Researcher: The target is a Zn-ribbon domain-containing OB-fold protein from Pseudomonadota: MIVSDPLMKPTPRITQDSVEFWQFTTEGKLMLRHCNACGNQMYYPRIICTQCLSTDLGWTQASGRGRVYAVSIIHRAAVEAFRAGGPYALAIVALEEGQRLMTNIVDCAPEDVVIDMPVELVFEPRGDVAIPLFRPAQS

The starting design is a 94-residue minibinder: GERIEYFYWYLNGNEVYLEYRNGRAVRVTLYYEDDDGDDMVAEFDYDEDDDGNFTPVRYQPNVRMRVEGNTGIIYIYDEDDYDEVVLEMRFRIQ

In silico complex, binder last:
């Protein structure tokens, strides 16, 4: 079971708005919703541009690079399944494209996750999709 | 004019509200649930007289805040053991 606000459920809820997004994750791609009319980029899967209301939307692939914008280090998880694994980091990552997402920082000690730390995308398979997680960036 | 911005962060049953004034955090409010399930609040205000520090204005004995450089850090400790950190939350001051 994953411990995170929007991504804490074992398997993401896939909706008509998000089905393409989750399909891209199985291809190793984190896709941002892109408005072809005004250029707005949106992280959350949308069918209407939140800036200009156009339905002429496409996708652009995120680079997978970002920085830690905020982080919570959970030392005592509320969910019993996560208590045996020790502390973990739940962060808001600011992508270099400007969008923010909430996810776990992995492949490091949670207490080493600091503000502005450069991070890079890594996917964790979960059922029929992959979860976009982040890890410390390699130099 | 003064630019006021709010940042909301909800993680694992804990809510952090940050008020930024001209890009600097000036108020931090934490809502959390204690070990008995009761709703609790802690609140800290930016202390202009001690630049870079925050003063508790709604105090909880097991919640502390400190500033390290440009990072604010909120610690929630166990209610019965103030050496045991349950949760840390780190956010940008400016």
């Amino acid at each position: 079971m994953i411990v995170s606000d929007p991504l804490m459920k074992p398997t993401p809820r896939i909706t008509q708005d998000s089905v393409e997004f989750w399909q891209f994750t199985t291809e190793g791609k984190l896709m941002l919703r892109h408005c072809n009319a005004c250029g707005n980029q949106m992280y959350y899967p949308r069918i209407i541009c939140t800036q200009c209301l156009s339905t002429d939307l496409g996708w652009t692939q995120a680079s997978g690079r970002g920085r830690v914008y905020a982080v919570s280090i959970i030392h005592r998880a509320a969910v019993e399944a996560f208590r045996a694994g020790g502390p973990y980091a739940l962060a808001i990552v600011a992508l270099e494209e400007g969008q923010r997402l909430m996810t776990n920082i992995v492949d490091c000690a949670p207490e080493d996750v600091v503000i502005d730390m450069p991070v890079e995308l890594v996917f964790e398979p979960r059922g029929d999709v992959a979860i976009p997680l982040f890890r410390p960036a390699q130099s | 004019g003064e630019r006021i911005e709010y940042f909301y962060w909800y993680l694992n049953g804990n809510e952090v509200y940050l008020e930024y004034r001209n890009g600097r955090a000036v108020r931090v409010t934490l809502y959390y649930e204690d070990d008995d399930g009761d709703d609790m609040v802690a609140e800290f205000d930016y202390d202009e007289d001690d630049d870079g520090n925050f003063t508790p204005v709604r105090y909880q004995p097991n919640v502390r805040m400190r500033v390290e450089g440009n990072t604010g850090i909120i610690y929630i400790y166990d209610e019965d053991d103030y050496d045991e950190v349950v949760l840390e939350m780190r956010f940008r001051i400016q």

Where do they meet?

Modeller: Binder strand 8 pairs backbone to backbone with the target stretch from V71 to R76. Binder strand 1 covers a largely hydrophobic target patch that includes Y69, L90, I92 and M102, while acidic binder loops meet target R76. All structures and binding effects here are computed, not measured.

Researcher: What does W9F do in strand 1?

Modeller: Predicted affinity increases, and this variant becomes the reference, the design that further replacements build on and are compared with. Phenylalanine keeps target A70 and I92 but gives up V71 and S72, while binder L11 gains target A70 and V71. The smaller ring may let its neighbour settle closer.

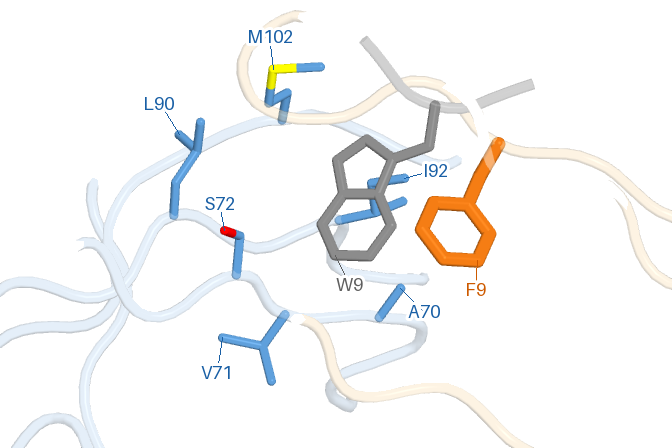
W9F beside target A70, V71, S72 and I92, with the old side chain gray, the new one orange and target residues blue. These views use one predicted model apiece and draw its polar contacts as dashes; the description keeps to bonds found in a majority of the models.

Researcher: How about D78L+R90M+R92K?

Modeller: It comes out far behind in the prediction. In the reference, binder D78 and R92 form salt bridges with target R76 and D116, and binder R90 hydrogen-bonds to the backbone of target E111 and V113. Leucine and methionine cannot supply such polar links, but the variant has no reliable placement to show which change matters.

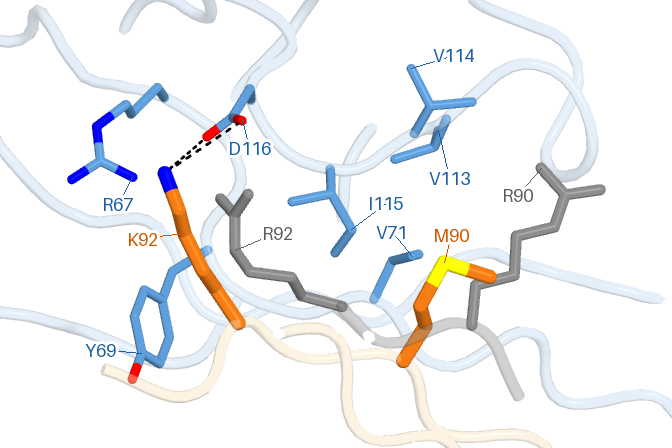
R90M and R92K near target V71, V113, I115 and D116.

Researcher: And R90V alone?

Modeller: Predicted affinity decreases sharply, and the binder's position becomes uncertain. Besides its hydrogen bonds, this strand 8 arginine lies against target V71, I73 and I115. Valine probably lacks both the reach and the polar tip this site favors.

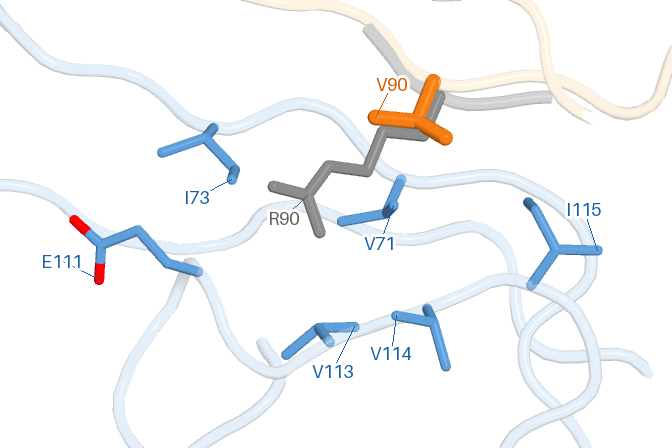
R90V with target V71, E111, V113 and I115.

Researcher: What happens with D78K+V86M?

Modeller: The pair falls far behind in the prediction, with no dependable bound arrangement. Lysine puts a positive charge where aspartate pairs with target R76, and methionine replaces a valine resting on that same arginine. Repulsion is plausible, though neither replacement is isolated.

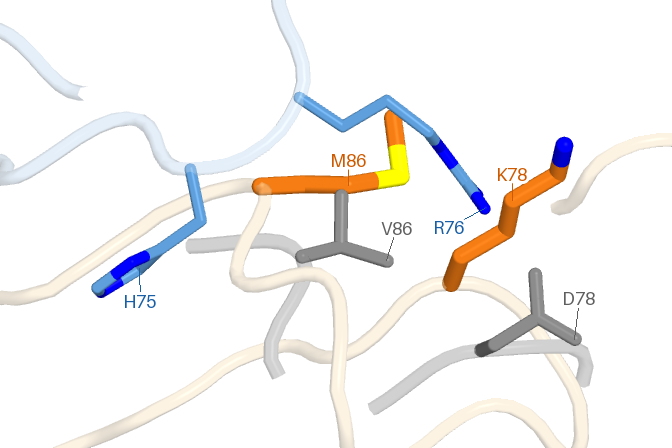
D78K+V86M laid onto the reference pose, beside target H75 and R76.

Researcher: How does N12F+R90W+R92Y fare?

Modeller: Predicted affinity decreases greatly. Aromatic rings replace both strand 8 arginines and a loop asparagine that touches target I74 and L90. The new contacts cannot be trusted, but losing the arginines' polar links is a likely contributor.

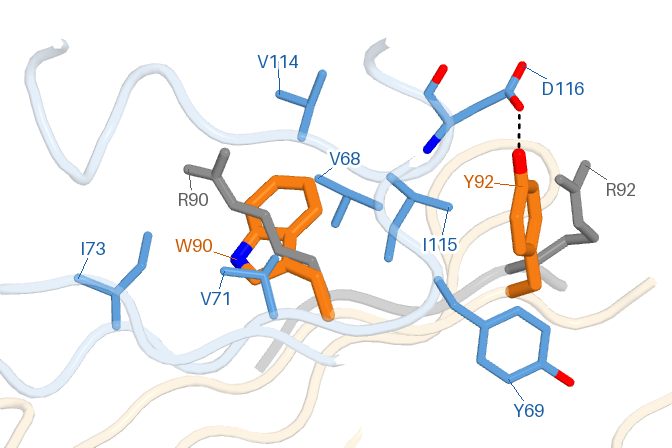
R90W and R92Y near target Y69, V71, I115 and D116.

Researcher: What about D78P+E88W?

Modeller: It comes out far behind in the prediction, without a well-defined complex. Proline removes a charge partner for target R76. Tryptophan replaces a strand 8 glutamate that lies on target I73 and hydrogen-bonds to H75. Lost polar contacts, added bulk or a stiffer loop could each be responsible.

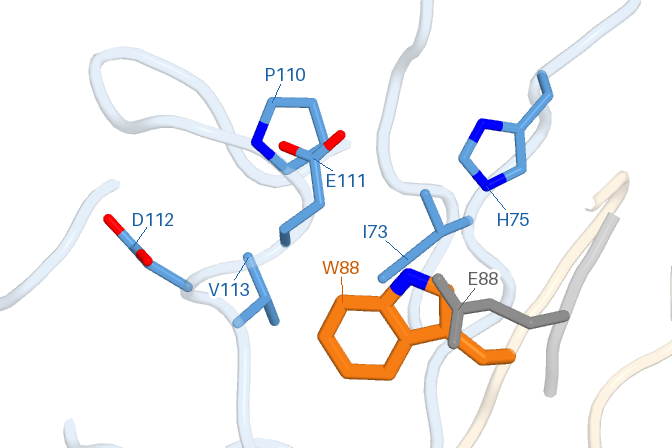
E88W laid onto the reference pose, near target I73, H75 and E111.

Researcher: What does L11V+F91I give?

Modeller: This variant comes out ahead in the prediction and becomes the reference. Binder V11 keeps target S72 and L90 and adds I74, but leaves A70, V71, A91 and M102. Next door, binder N12 gains hydrogen bonds to the backbone of target R76 and A78. Binder position 91 only grazes target I115, before and after.

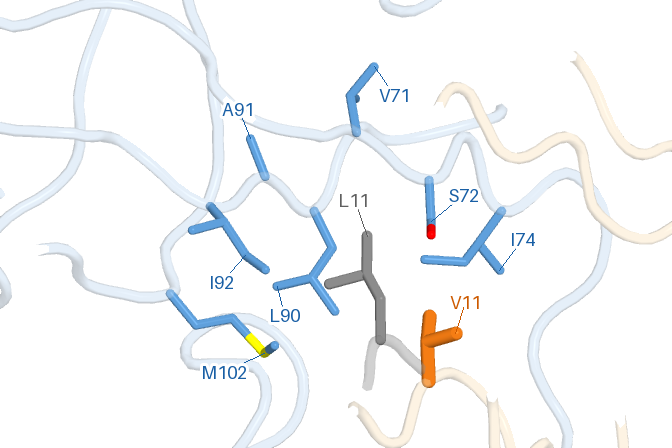
L11V among target S72, I74, L90 and M102.

Researcher: What if I91F restores that phenylalanine?

Modeller: Predicted affinity decreases, so isoleucine contributes in this background and stays. Either side chain merely brushes target I115, leaving the difference unexplained by contacts. Isoleucine's preference for strands might help support strand 8.

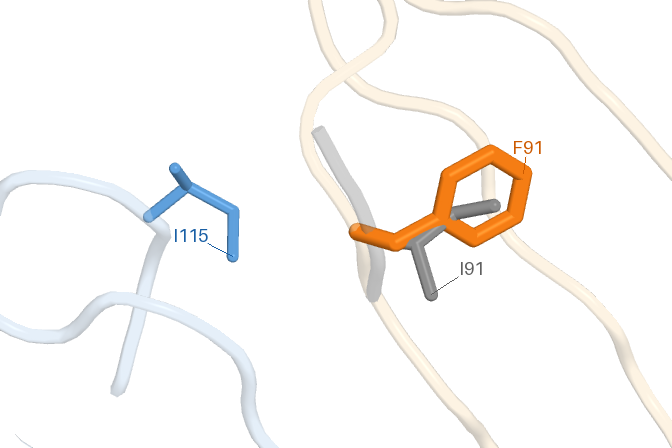
I91F next to target I115.

Researcher: And F7K+N53D?

Modeller: Predicted affinity decreases steeply. Binder F7 rests on target Y69 and I92, whereas lysine finds no lasting partner, and binder N12 loses its hydrogen bonds to the target backbone. Position 53, in binder strand 5, makes no consistent contact either way, so F7K is the likelier cause, though it is not isolated.

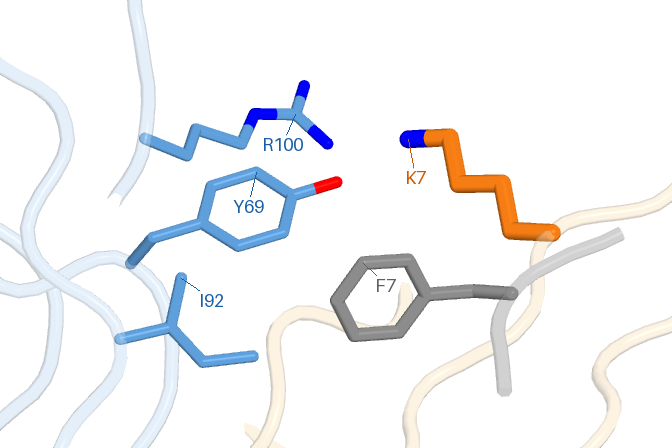
F7K beside target Y69, I92 and R100.

Researcher: How does V85L+R92K compare?

Modeller: It lands far behind in the prediction. Leucine still touches target H75 from its loop, and lysine keeps the salt bridge to target D116. Binder F7 loses target I92 and binder V11 loses target S72, but these shifts hardly explain so large a drop.

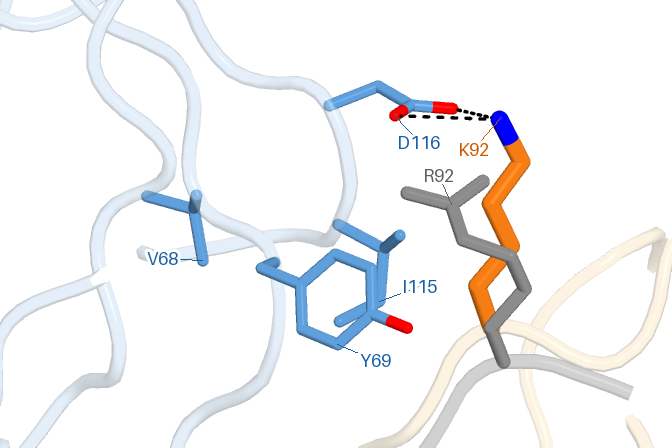
R92K with target Y69, I115 and D116.

Researcher: What follows from N12L+R90H?

Modeller: A large decrease in predicted affinity. Histidine keeps the strand pairing with target V71 and the contact with I115, but loses the hydrogen bonds to E111 and V113. Leucine touches target I74 and A77 but cannot replace asparagine's bonds to R76 and A78. Both replacements remove links to the target backbone, which probably underlies the loss.

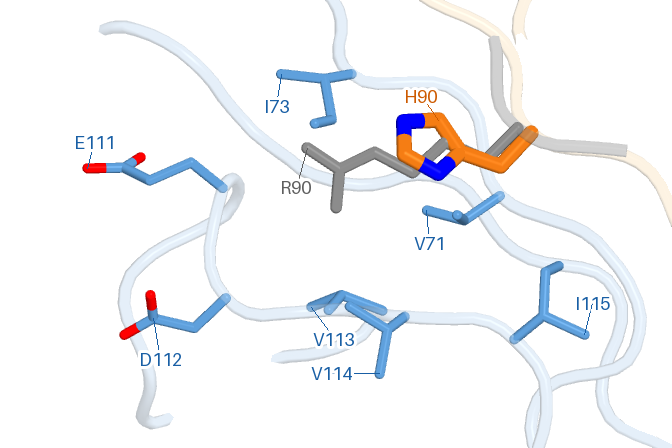
R90H near target V71, E111, V113 and I115.

Researcher: What about L87I in strand 8?

Modeller: It comes out behind in the prediction. Both isomers lie against target I74, but binder N12 loses its hydrogen bond to target R76. Branching nearer the backbone may alter the local fit.

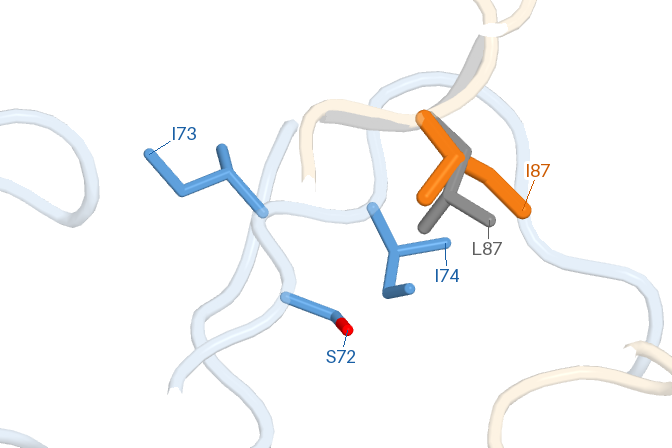
L87I beside target S72, I73 and I74.

Researcher: And L87H?

Modeller: Predicted affinity decreases here too. The more polar histidine touches target I74 as leucine does, and nothing else shifts, so the contacts offer no explanation.

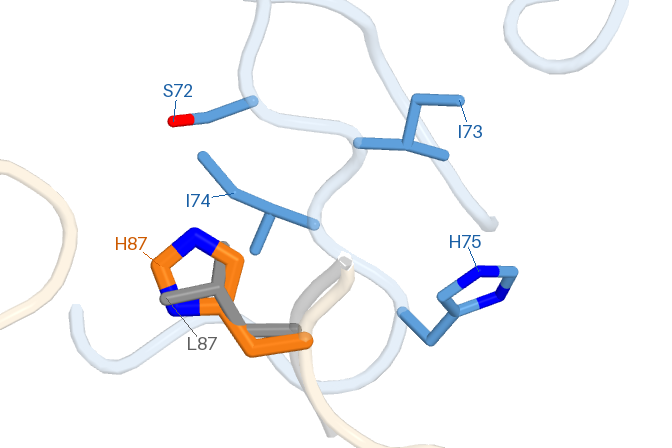
L87H alongside target S72, I74 and H75.

Researcher: How does D78Y+R90L do?

Modeller: The variant is behind in the prediction. Tyrosine leans on target R76 without a salt bridge, and binder E84 loses its bridge there as well. Leucine keeps target V71 and I115 but makes no hydrogen bonds to E111 and V113. Packing alone seems a poor substitute for these polar links.

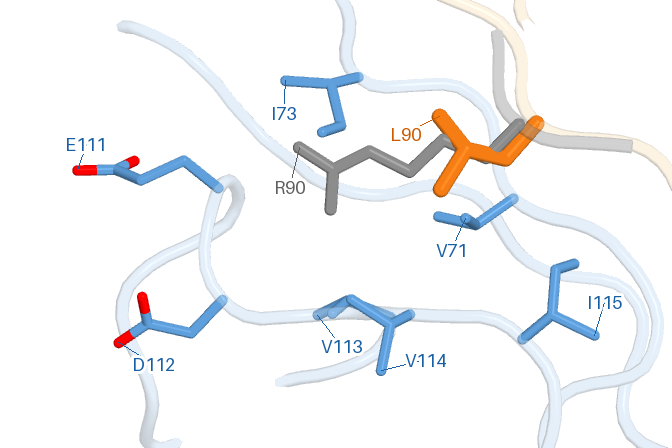
R90L among target V71, E111, V113 and I115.

Researcher: What does D78E change?

Modeller: Predicted affinity decreases. The salt bridge to target R76 survives, while binder F7 loses target I92. The shorter acid may suit this loop better, though the contacts do not show why.

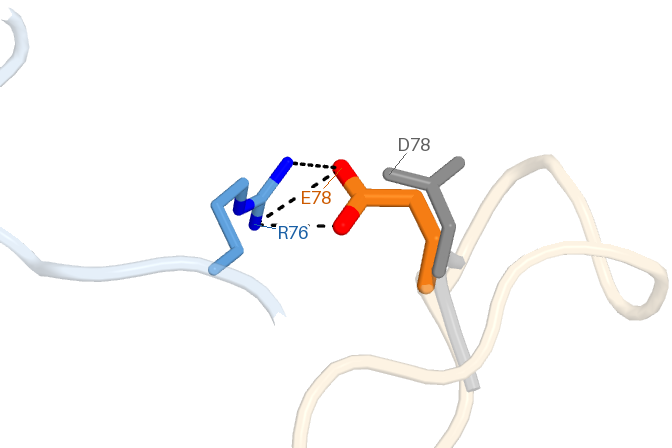
D78E beside target R76.

Researcher: And V11P+V86I?

Modeller: It comes out about level in the prediction, so the reference stays. Proline trades target S72, I74 and L90 for V79, while isoleucine preserves the backbone pairing with target H75 and R76. Binder E5 gains a hydrogen bond to target Y69 and a salt bridge with R100, perhaps offsetting contacts lost by binder positions 11, 12 and 87.

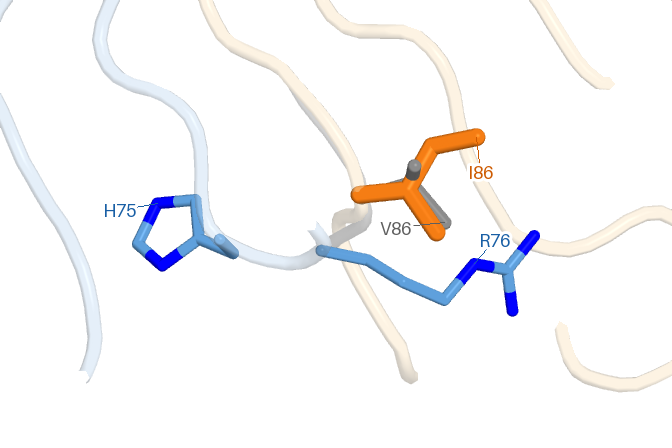
V86I with target H75 and R76.

Researcher: What happens with F7E+V11L+L87E?

Modeller: Predicted affinity increases greatly, making this the reference. Binder E7 gives up target I92 but hydrogen-bonds to Y69 and forms a salt bridge with R100, which the earlier lysine could not do. Binder L11 spreads across target A70, V71, S72, L90, A91, I92 and M102. Binder E87 exchanges contact with target I74 for a hydrogen bond to S72. These gains apparently outweigh binder N12's lost hydrogen bonds, though no single replacement can take the credit.

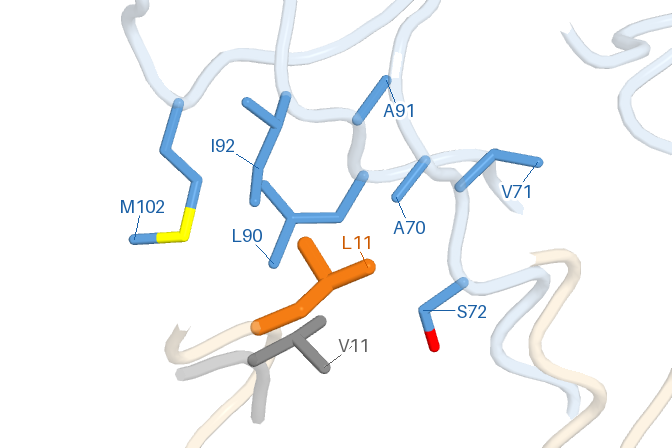
V11L, with the old binder laid onto the new pose, among target A70, L90, I92 and M102.

Researcher: Which design is best overall?

Modeller: That one, which comes out far ahead of the start in the prediction and has a confidently modelled interface. It carries F7E+W9F+L87E+F91I, with position 11 back at leucine: GERIEYEYFYLNGNEVYLEYRNGRAVRVTLYYEDDDGDDMVAEFDYDEDDDGNFTPVRYQPNVRMRVEGNTGIIYIYDEDDYDEVVEEMRIRIQ

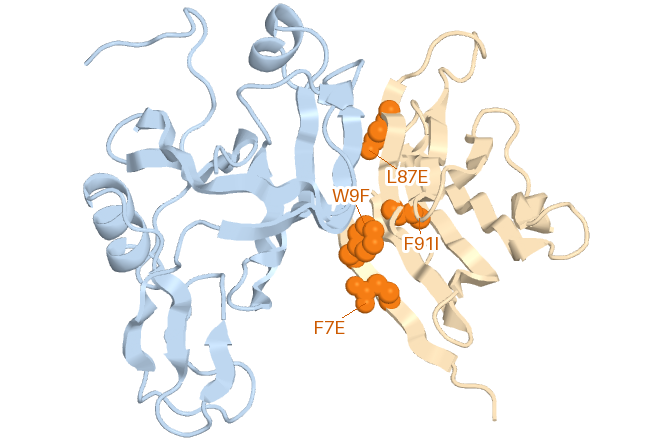
The whole final complex, with the target pale blue, the binder pale orange and side chains that differ from the start as orange spheres.

Researcher: So what does this target want from a binder?

Modeller: The predictions favor a strand paired along target V71 to R76, with arginine at binder position 90 to lie across target I115 and reach the backbone of E111 and V113. Every variant replacing it falls behind, although only R90V isolates it. They also favor matched charges: binder D78 and E84 at target R76, binder R92 at target D116, and binder E7 at target R100.

Over the hydrophobic patch, they prefer phenylalanine to tryptophan at binder position 9. The best combination adds leucine at 11 and a glutamate at 87 that reaches target S72, and isoleucine is preferred to phenylalanine at binder position 91.

They argue against trading polar links for hydrophobic bulk and, from combined replacements only, against lysine facing target R76 or R100. Even conservative replacements need care, since D78E and L87I keep their own contacts yet lower predicted affinity.